Scientist: Which surface of the target does the binder cover?

Colleague: The target is a DUF4031 domain-containing protein. The nanobody covers a largely helical patch where hydrophobic side chains lie among acidic ones, with basic loop residues alongside. Structures and binding effects alike are computed from modelled interfaces, not measured.

Scientist: Here is the target: MTVYVDSLMSRGWKMRGHSVKNCHMFTDGDISELHDMAEAIGMKRSWFQNKRVPHYDLREVRRNDAIKLGAVSVTNREAVLIWRKMK

And the starting nanobody, numbered sequentially along its chain: QVQLQESGGGLVQAGGSLRLSCAASGRTSSINVMGWFRKAPGKEREFVAAILLKSGNTYYADSVKGRFAFSRDNAKNTVYLQMNSLKPEDTAVYYCVAIEFLDDDPDGYRTEWYWGQGTQVTVSS

Backbone model:
């Protein structure tokens, strides 16, 4: 069971006049592993997006720390394939 | 402002066990995560295990799940890594780490990472 991060993408957000990028952090396994990784990178549980694909939204610095702590970087195509298996 | 002192490394035969210790001192009340990383010759430093100090939950790299167990003694500000069923590929310098969240707002994220000096674990075949 693995925690994944997909690619940083601009989604229309700006901060101080600069475009900000984010990625999704999600798991194909036990949701408790996703929440544990989120806690390890300083995220609040209230930031969890309990959507069709349960996830957290990460900006670059948190994404980098998640990878250091064992999250697996995937392409957006790879992420879609994983999501399709999760239903 | 956080000092980490590791101990418990050594030489052990494959299949054996070791217990690593990491004692934290200084401004330890602000530490959010403690963990272990390892560096083998010719490889990049890699994550091994962490304990989330608020929840008490533990988190492991897949390569060590079921063989290594993280624990802590709150009274002594000490964490332990019990390493069982050791393999030659576990040979590395093991580093204790402590992570302090200086800023964890939705818009800001700053951390400080404190590293120990490392302790050698050598697993002979």
């Amino acid at each position: 069971m693995t925690v994944y991060v997909d690619s940083l993408m601009s989604r229309g957000w700006k901060m101080r006049g600069h475009s900000v990028k984010n990625c999704h952090m999600f798991t194909d396994g036990d949701i408790s592993e996703l929440h544990d990784m989120a806690e390890a990178i300083g995220m609040k549980r209230s930031w969890f997006q309990n959507k069709r694909v349960p996830h957290y939204d990460l900006r670059e610095v948190r994404r980098n720390d998640a990878i250091k702590l064992g999250a697996v970087s995937v392409t957006n195509r790879e992420a879609v394939l994983i999501w399709r298996k999760m239903k | 402002q956080v000092q980490l002192q590791e101990s418990g490394g050594g030489l052990v035969q494959a299949g054996g066990s070791l217990r690593l210790s990491c004692a934290a001192s200084g401004r330890t009340s602000s530490i959010n995560v403690m963990g272990w990383f390892r560096k083998a010759p010719g490889k990049e430093r890699e994550f091994v295990a962490a304990i989330l100090l608020k929840s008490g939950n533990t988190y492991y790299a897949d390569s060590v799940k079921g063989r290594f167990a993280f624990s802590r003694d709150n009274a002594k500000n000490t964490v332990y890594l019990q390493m069982n069923s050791l393999k030659p590929e576990d040979t590395a310098v093991y580093y204790c780490v402590a992570i302090e969240f200086l800023d964890d707002d939705p818009d800001g994220y700053r951390t400080e990472w404190y590293w120990g000096q490392g302790t050698q674990v050598t697993v002979s075949s």

Each change alters the nanobody. What does D105G/Y109F/W113I do in CDR3?

Colleague: Predicted affinity falls sharply. Originally, D105 makes a backbone hydrogen bond to target R62, Y109 lies against target I41, V61 and R62 and hydrogen-bonds to D65, and W113 covers target K68 and L69. The variant has no reliable pose, so the cause is unclear.

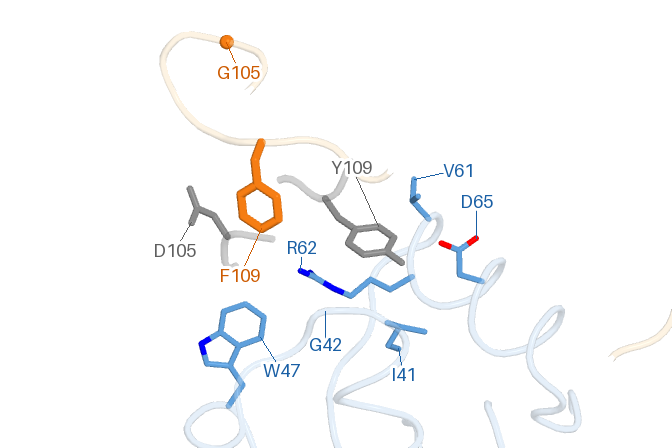
Y109F and D105G overlaid on the earlier pose near target I41, R62 and D65, with old side chains gray, new ones orange and target residues blue. These views use one predicted model apiece and draw its polar contacts as dashes; the description keeps to bonds found in a majority of the models.

Scientist: And N57H/G108Q?

Colleague: Predicted affinity holds about level. In CDR2, histidine keeps asparagine's packing and hydrogen bond with target D36. Position 108 only grazes the target as glycine and finds no lasting contact as glutamine. The starting design remains the current lead.

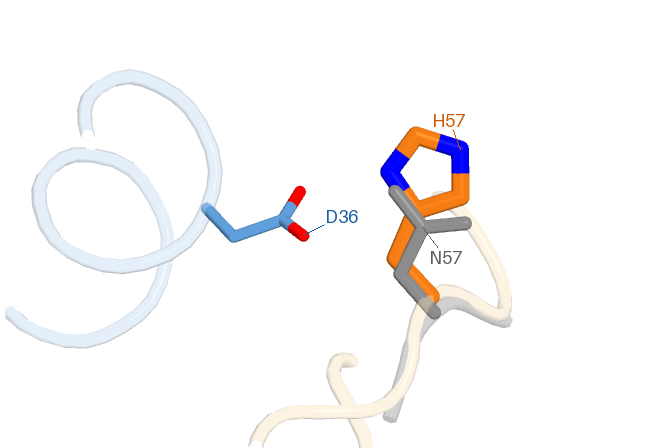
N57H beside target D36.

Scientist: What about K54R/D104P/D107S?

Colleague: Predicted affinity falls. Either residue at 54 just brushes target E39. Proline loses D104's packing on target G42, salt bridge to K44 and backbone bond to R62. S107 rests against target R59 but gives up D107's backbone bond there and its contact with M15. These CDR3 losses are the likelier cause.

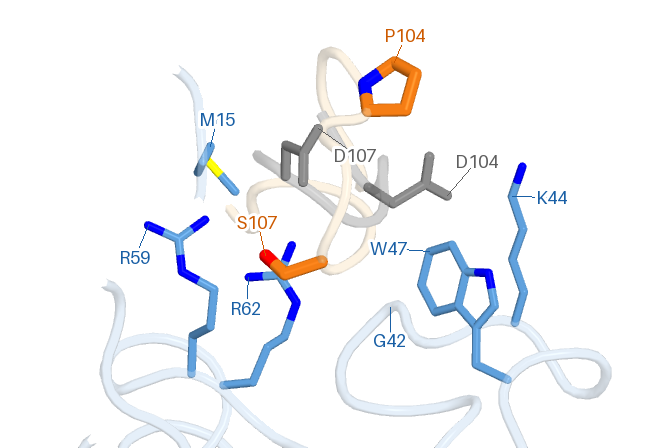
D107S and D104P near target M15, K44, R59 and R62.

Scientist: How does D104T/P106R fare?

Colleague: Predicted affinity rises, and this becomes the current lead. T104 keeps the contacts with target G42 and R62 but loses the K44 salt bridge. R106 lies on target W47 as proline did, without the backbone bond to R59. Arginine can pair well with an aromatic ring, but the contacts don't clearly explain the gain.

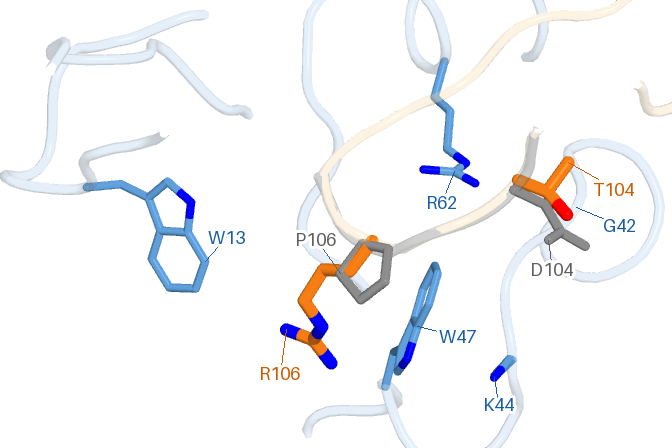
D104T and P106R near target G42, K44, W47 and R62.

Scientist: With those carried forward, what does S55P/N57G/T58I do in CDR2?

Colleague: It lowers predicted affinity. S55 bonds to target E39 through both side chain and backbone, whereas proline, with no hydrogen to donate, only rests against it. G57 loses the bond to target D36, and position 58 stays marginal. Leaving those carboxylates without their partners probably hurts.

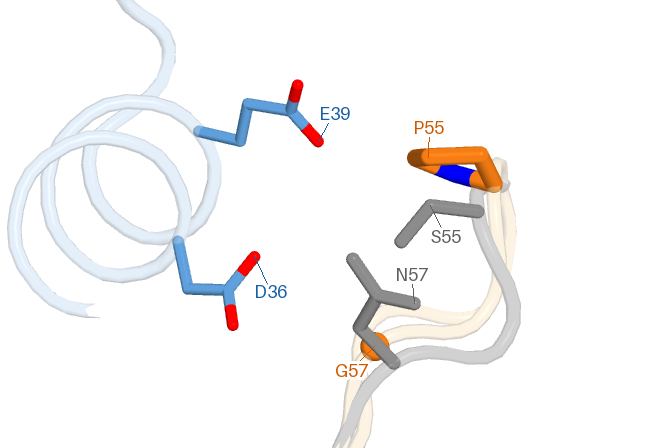
S55P and N57G beside target D36 and E39.

Scientist: And N57I/Y109E?

Colleague: Predicted affinity drops steeply. I57 touches target D36 but cannot donate asparagine's hydrogen bond. E109 gains a salt bridge to target R59 and bonds to the backbone of V61 and R62, yet abandons I41 and D65. The new polar contacts apparently cannot cover the losses.

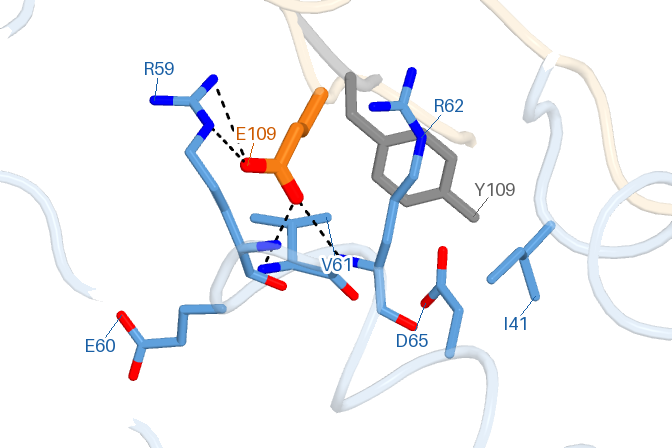
Y109E among target I41, R59, V61, R62 and D65.

Scientist: What happens with T58G/D105Y?

Colleague: Predicted affinity is essentially unchanged, so the current lead stays. Position 58 hardly reaches target D36 either way. D105 now only skims target W47 and R62. Tyrosine makes a backbone bond to R62, while binder Y59 loses contact with target A40.

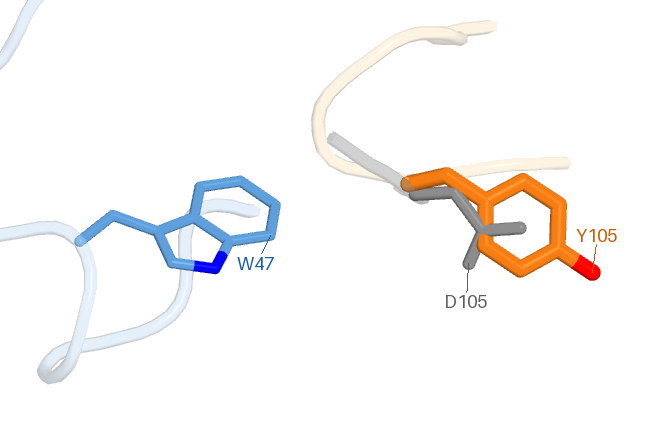
D105Y near target W47.

Scientist: How about F101L/D107G/Y109F, all in CDR3?

Colleague: There is a large fall in predicted affinity. F101 spans target A40, I41 and G42, while leucine reaches only G42. G107 gives up target M15, R16 and R59. F109, lacking the hydroxyl for target D65, shifts toward G42, and binder S55 lets go of target E39. The loop seems to reseat, with no single change clearly responsible.

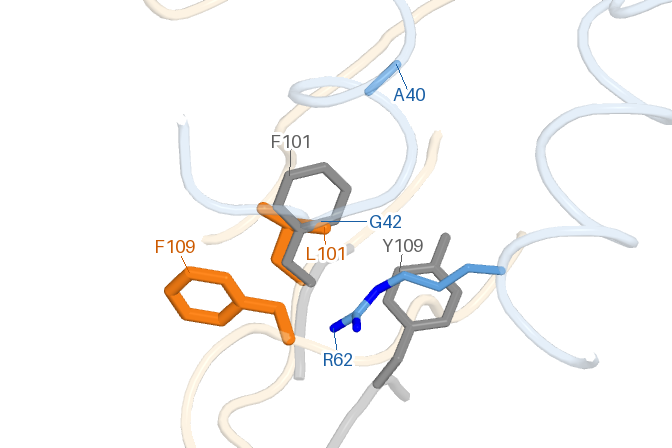
Y109F and F101L near target A40, G42 and R62, with the old binder overlaid on the new pose.

Scientist: And Y109Q/T111N?

Colleague: Predicted affinity goes down. Q109 lies against target R59 and V61 and bonds to V61's backbone, but leaves I41, R62 and D65. N111 bonds to target D65, which threonine scarcely reached, and to I41's backbone. Restoring a partner for D65 is apparently not enough, which suggests the tyrosine ring matters too.

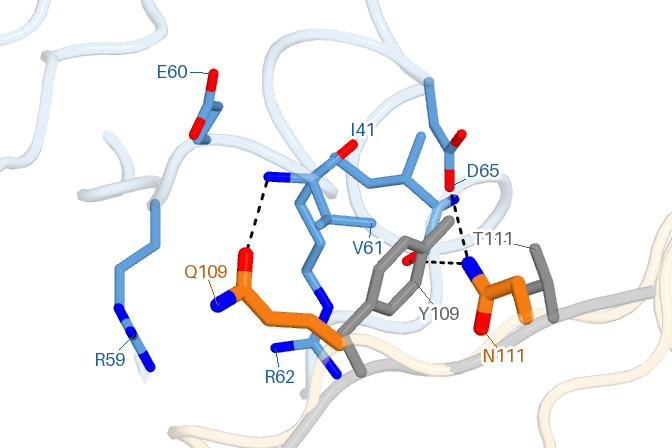
Y109Q and T111N near target I41, R59, V61 and D65.

Scientist: What does T28I/R110K do?

Colleague: It leaves predicted affinity about where it was. Neither position, in CDR1 and CDR3 respectively, has a persistent target contact before or after. The pair is not kept.

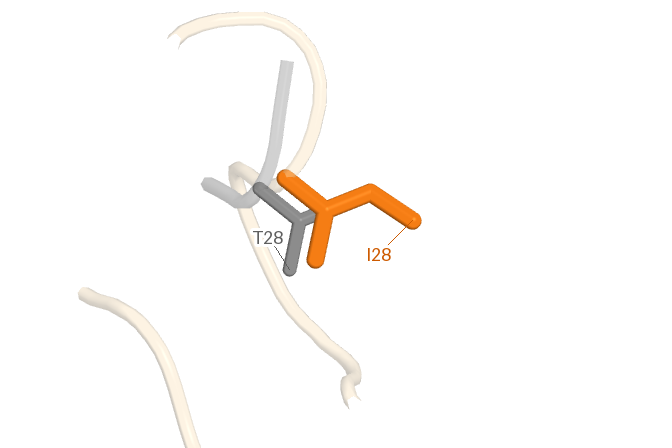
T28I, with no target residue close enough to draw.

Scientist: And T28I/D105S/T111S?

Colleague: Predicted affinity rises, making this the current lead. I28 still has no steady contact. S105 makes a backbone bond to target R62 and S111 bonds to target D65, where their predecessors only grazed. Binder D107 gains a salt bridge to target R59, though T104 leaves G42. The small serines may help the loop settle with Y109 still in place, but neither is tested alone.

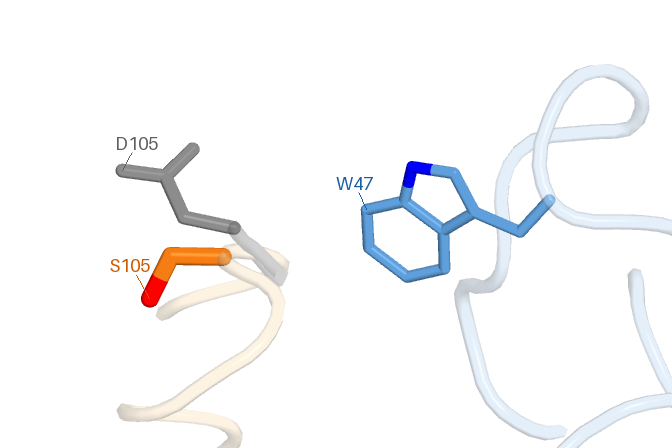
D105S near target W47.

Scientist: Building on that design, what about Y59R/I99F?

Colleague: Predicted affinity falls a long way. In CDR2, arginine keeps tyrosine's contact with target M37 and adds a salt bridge to E33 and a bond to L69's backbone. F99 presses on target L69, which isoleucine hardly met. Binder S55 loses its backbone bond to target E39, but otherwise the contacts don't explain the fall.

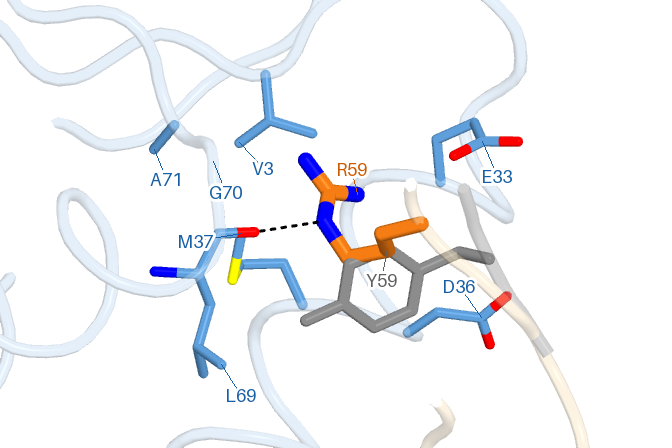
Y59R near target E33, M37 and L69.

Scientist: How does R106D/Y109D come out?

Colleague: Predicted affinity is much lower. D106 leaves target W47 for R16. D109 forms salt bridges with target R59 and R62 but loses I41 and D65, and binder T104 and S105 lose their backbone bonds to R62. As with glutamate, matching the nearby charge seems a poor trade for the ring.

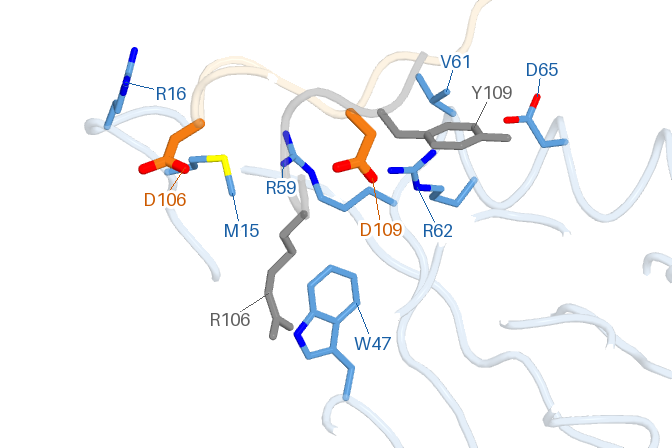
Y109D and R106D near target R16, W47, R59 and R62.

Scientist: And R106Y/Y109R at the same positions?

Colleague: Predicted affinity falls. Y106 stays on target W47 and adds a backbone bond to R62, while binder T104 loses its own. R109 merely brushes target V61, perhaps repelled by the neighbouring arginines. Losing Y109's contacts is the likelier cost.

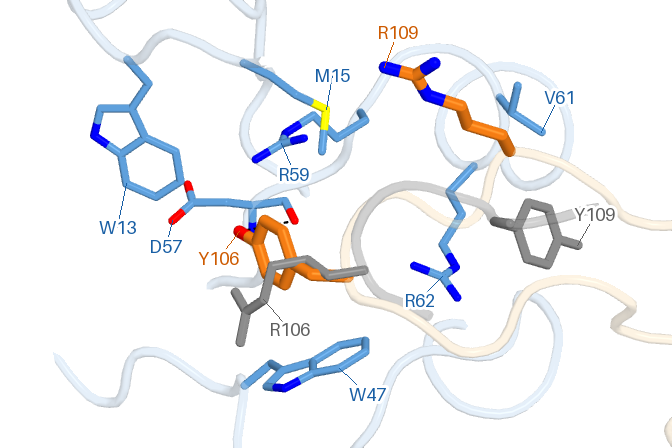
R106Y and Y109R near target W47, R59, V61 and R62.

Scientist: What about N57L/Y109N?

Colleague: The pair brings predicted affinity down. L57 touches target D36 without asparagine's hydrogen bond. N109 lies against target R59 and V61 and bonds to the backbone of E60 and V61, but no longer reaches I41 or D65. Binder V33, F47 and L52 also lose packing, so the damage may extend beyond the changed sites.

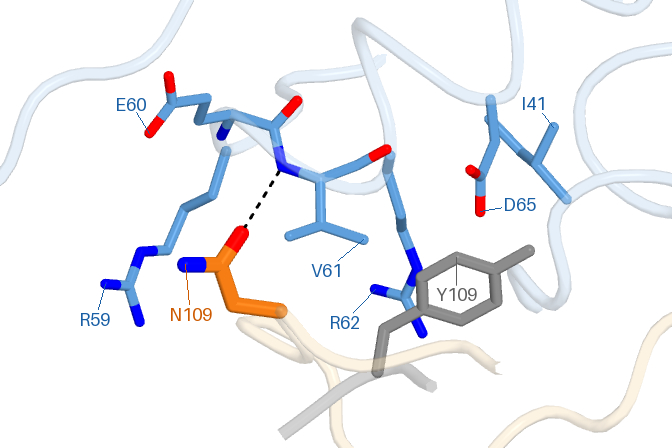
Y109N near target I41, E60, V61 and D65.

Scientist: And D103G/G108F/E112Y?

Colleague: Predicted affinity hardly moves. None of these CDR3 positions holds a target contact before or after, so the added rings have nothing to grip. Binder W113 slips off target D65, and the current lead stands.

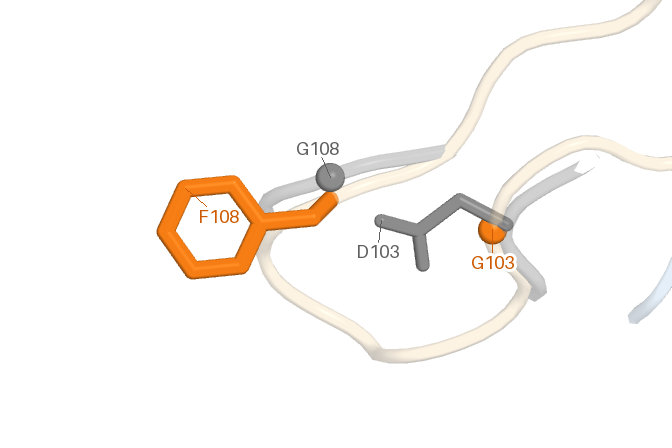
G108F and D103G, with no target residue close enough to draw.

Scientist: What does I99R/D107N/S111Q do?

Colleague: Predicted affinity plunges. In the current lead, I99 skims target L69, D107 touches target M15 and pairs with R59, and S111 bonds to target D65. Removing D107's charge or enlarging the other two could disrupt this, but no dependable pose emerges to check against.

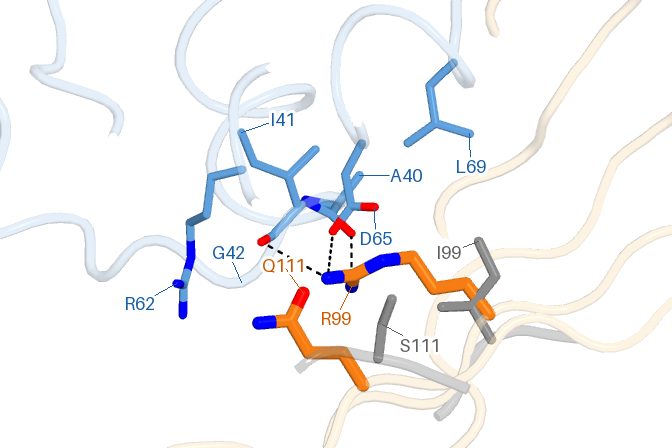
I99R and S111Q near target I41, D65 and L69.

Scientist: And L52Q/S105E?

Colleague: Predicted affinity declines. In CDR2, Q52 keeps leucine's packing on target E39 and A40 but trades packing on D36 for a bond to its backbone. Binder N57 switches from target D36 to E39, and S55 loses its backbone bond. E105 loses serine's backbone bond to target R62. Either disturbance could contribute.

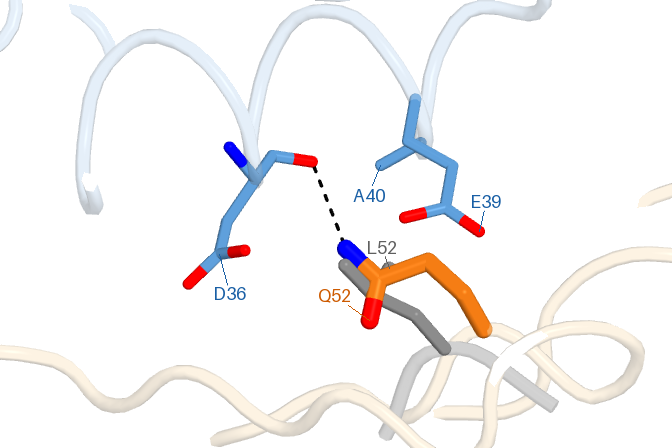
L52Q beside target D36, E39 and A40.

Scientist: Which design comes out best overall?

Colleague: The one carrying T28I/D104T/D105S/P106R/T111S, with predicted affinity far above the start and a confidently modelled interface: QVQLQESGGGLVQAGGSLRLSCAASGRISSINVMGWFRKAPGKEREFVAAILLKSGNTYYADSVKGRFAFSRDNAKNTVYLQMNSLKPEDTAVYYCVAIEFLDTSRDGYRSEWYWGQGTQVTVSS

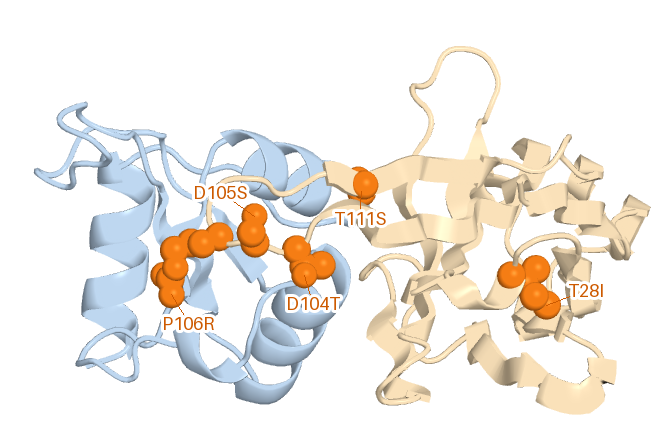
The final complex, with the target pale blue, the binder pale orange and side chains that differ from the start as orange spheres.

Scientist: So what does this target want from a binder?

Colleague: The predictions favor tyrosine at binder position 109, covering target I41, V61 and R62 while bonding to D65. Every design replacing it loses predicted affinity, though always alongside other changes. The best design also has aromatic cover from F101 over target A40 to G42, and from F37, F47 and W113 around target L69.

In CDR2, they favor leucine at 52, tyrosine at 59, and hydrogen-bond donors facing the target's acids: serine at 55 for E39, and asparagine or histidine at 57 for D36. In CDR3, they favor small hydroxyl-bearing residues at 104, 105 and 111, arginine at 106 against target W47, and aspartate at 107 for target R59.

They weigh against stripping those donors, shrinking the aromatic residues or trading them for salt bridges. Changes at positions with no steady contact, such as 103, 108, 110 and 112, offer little.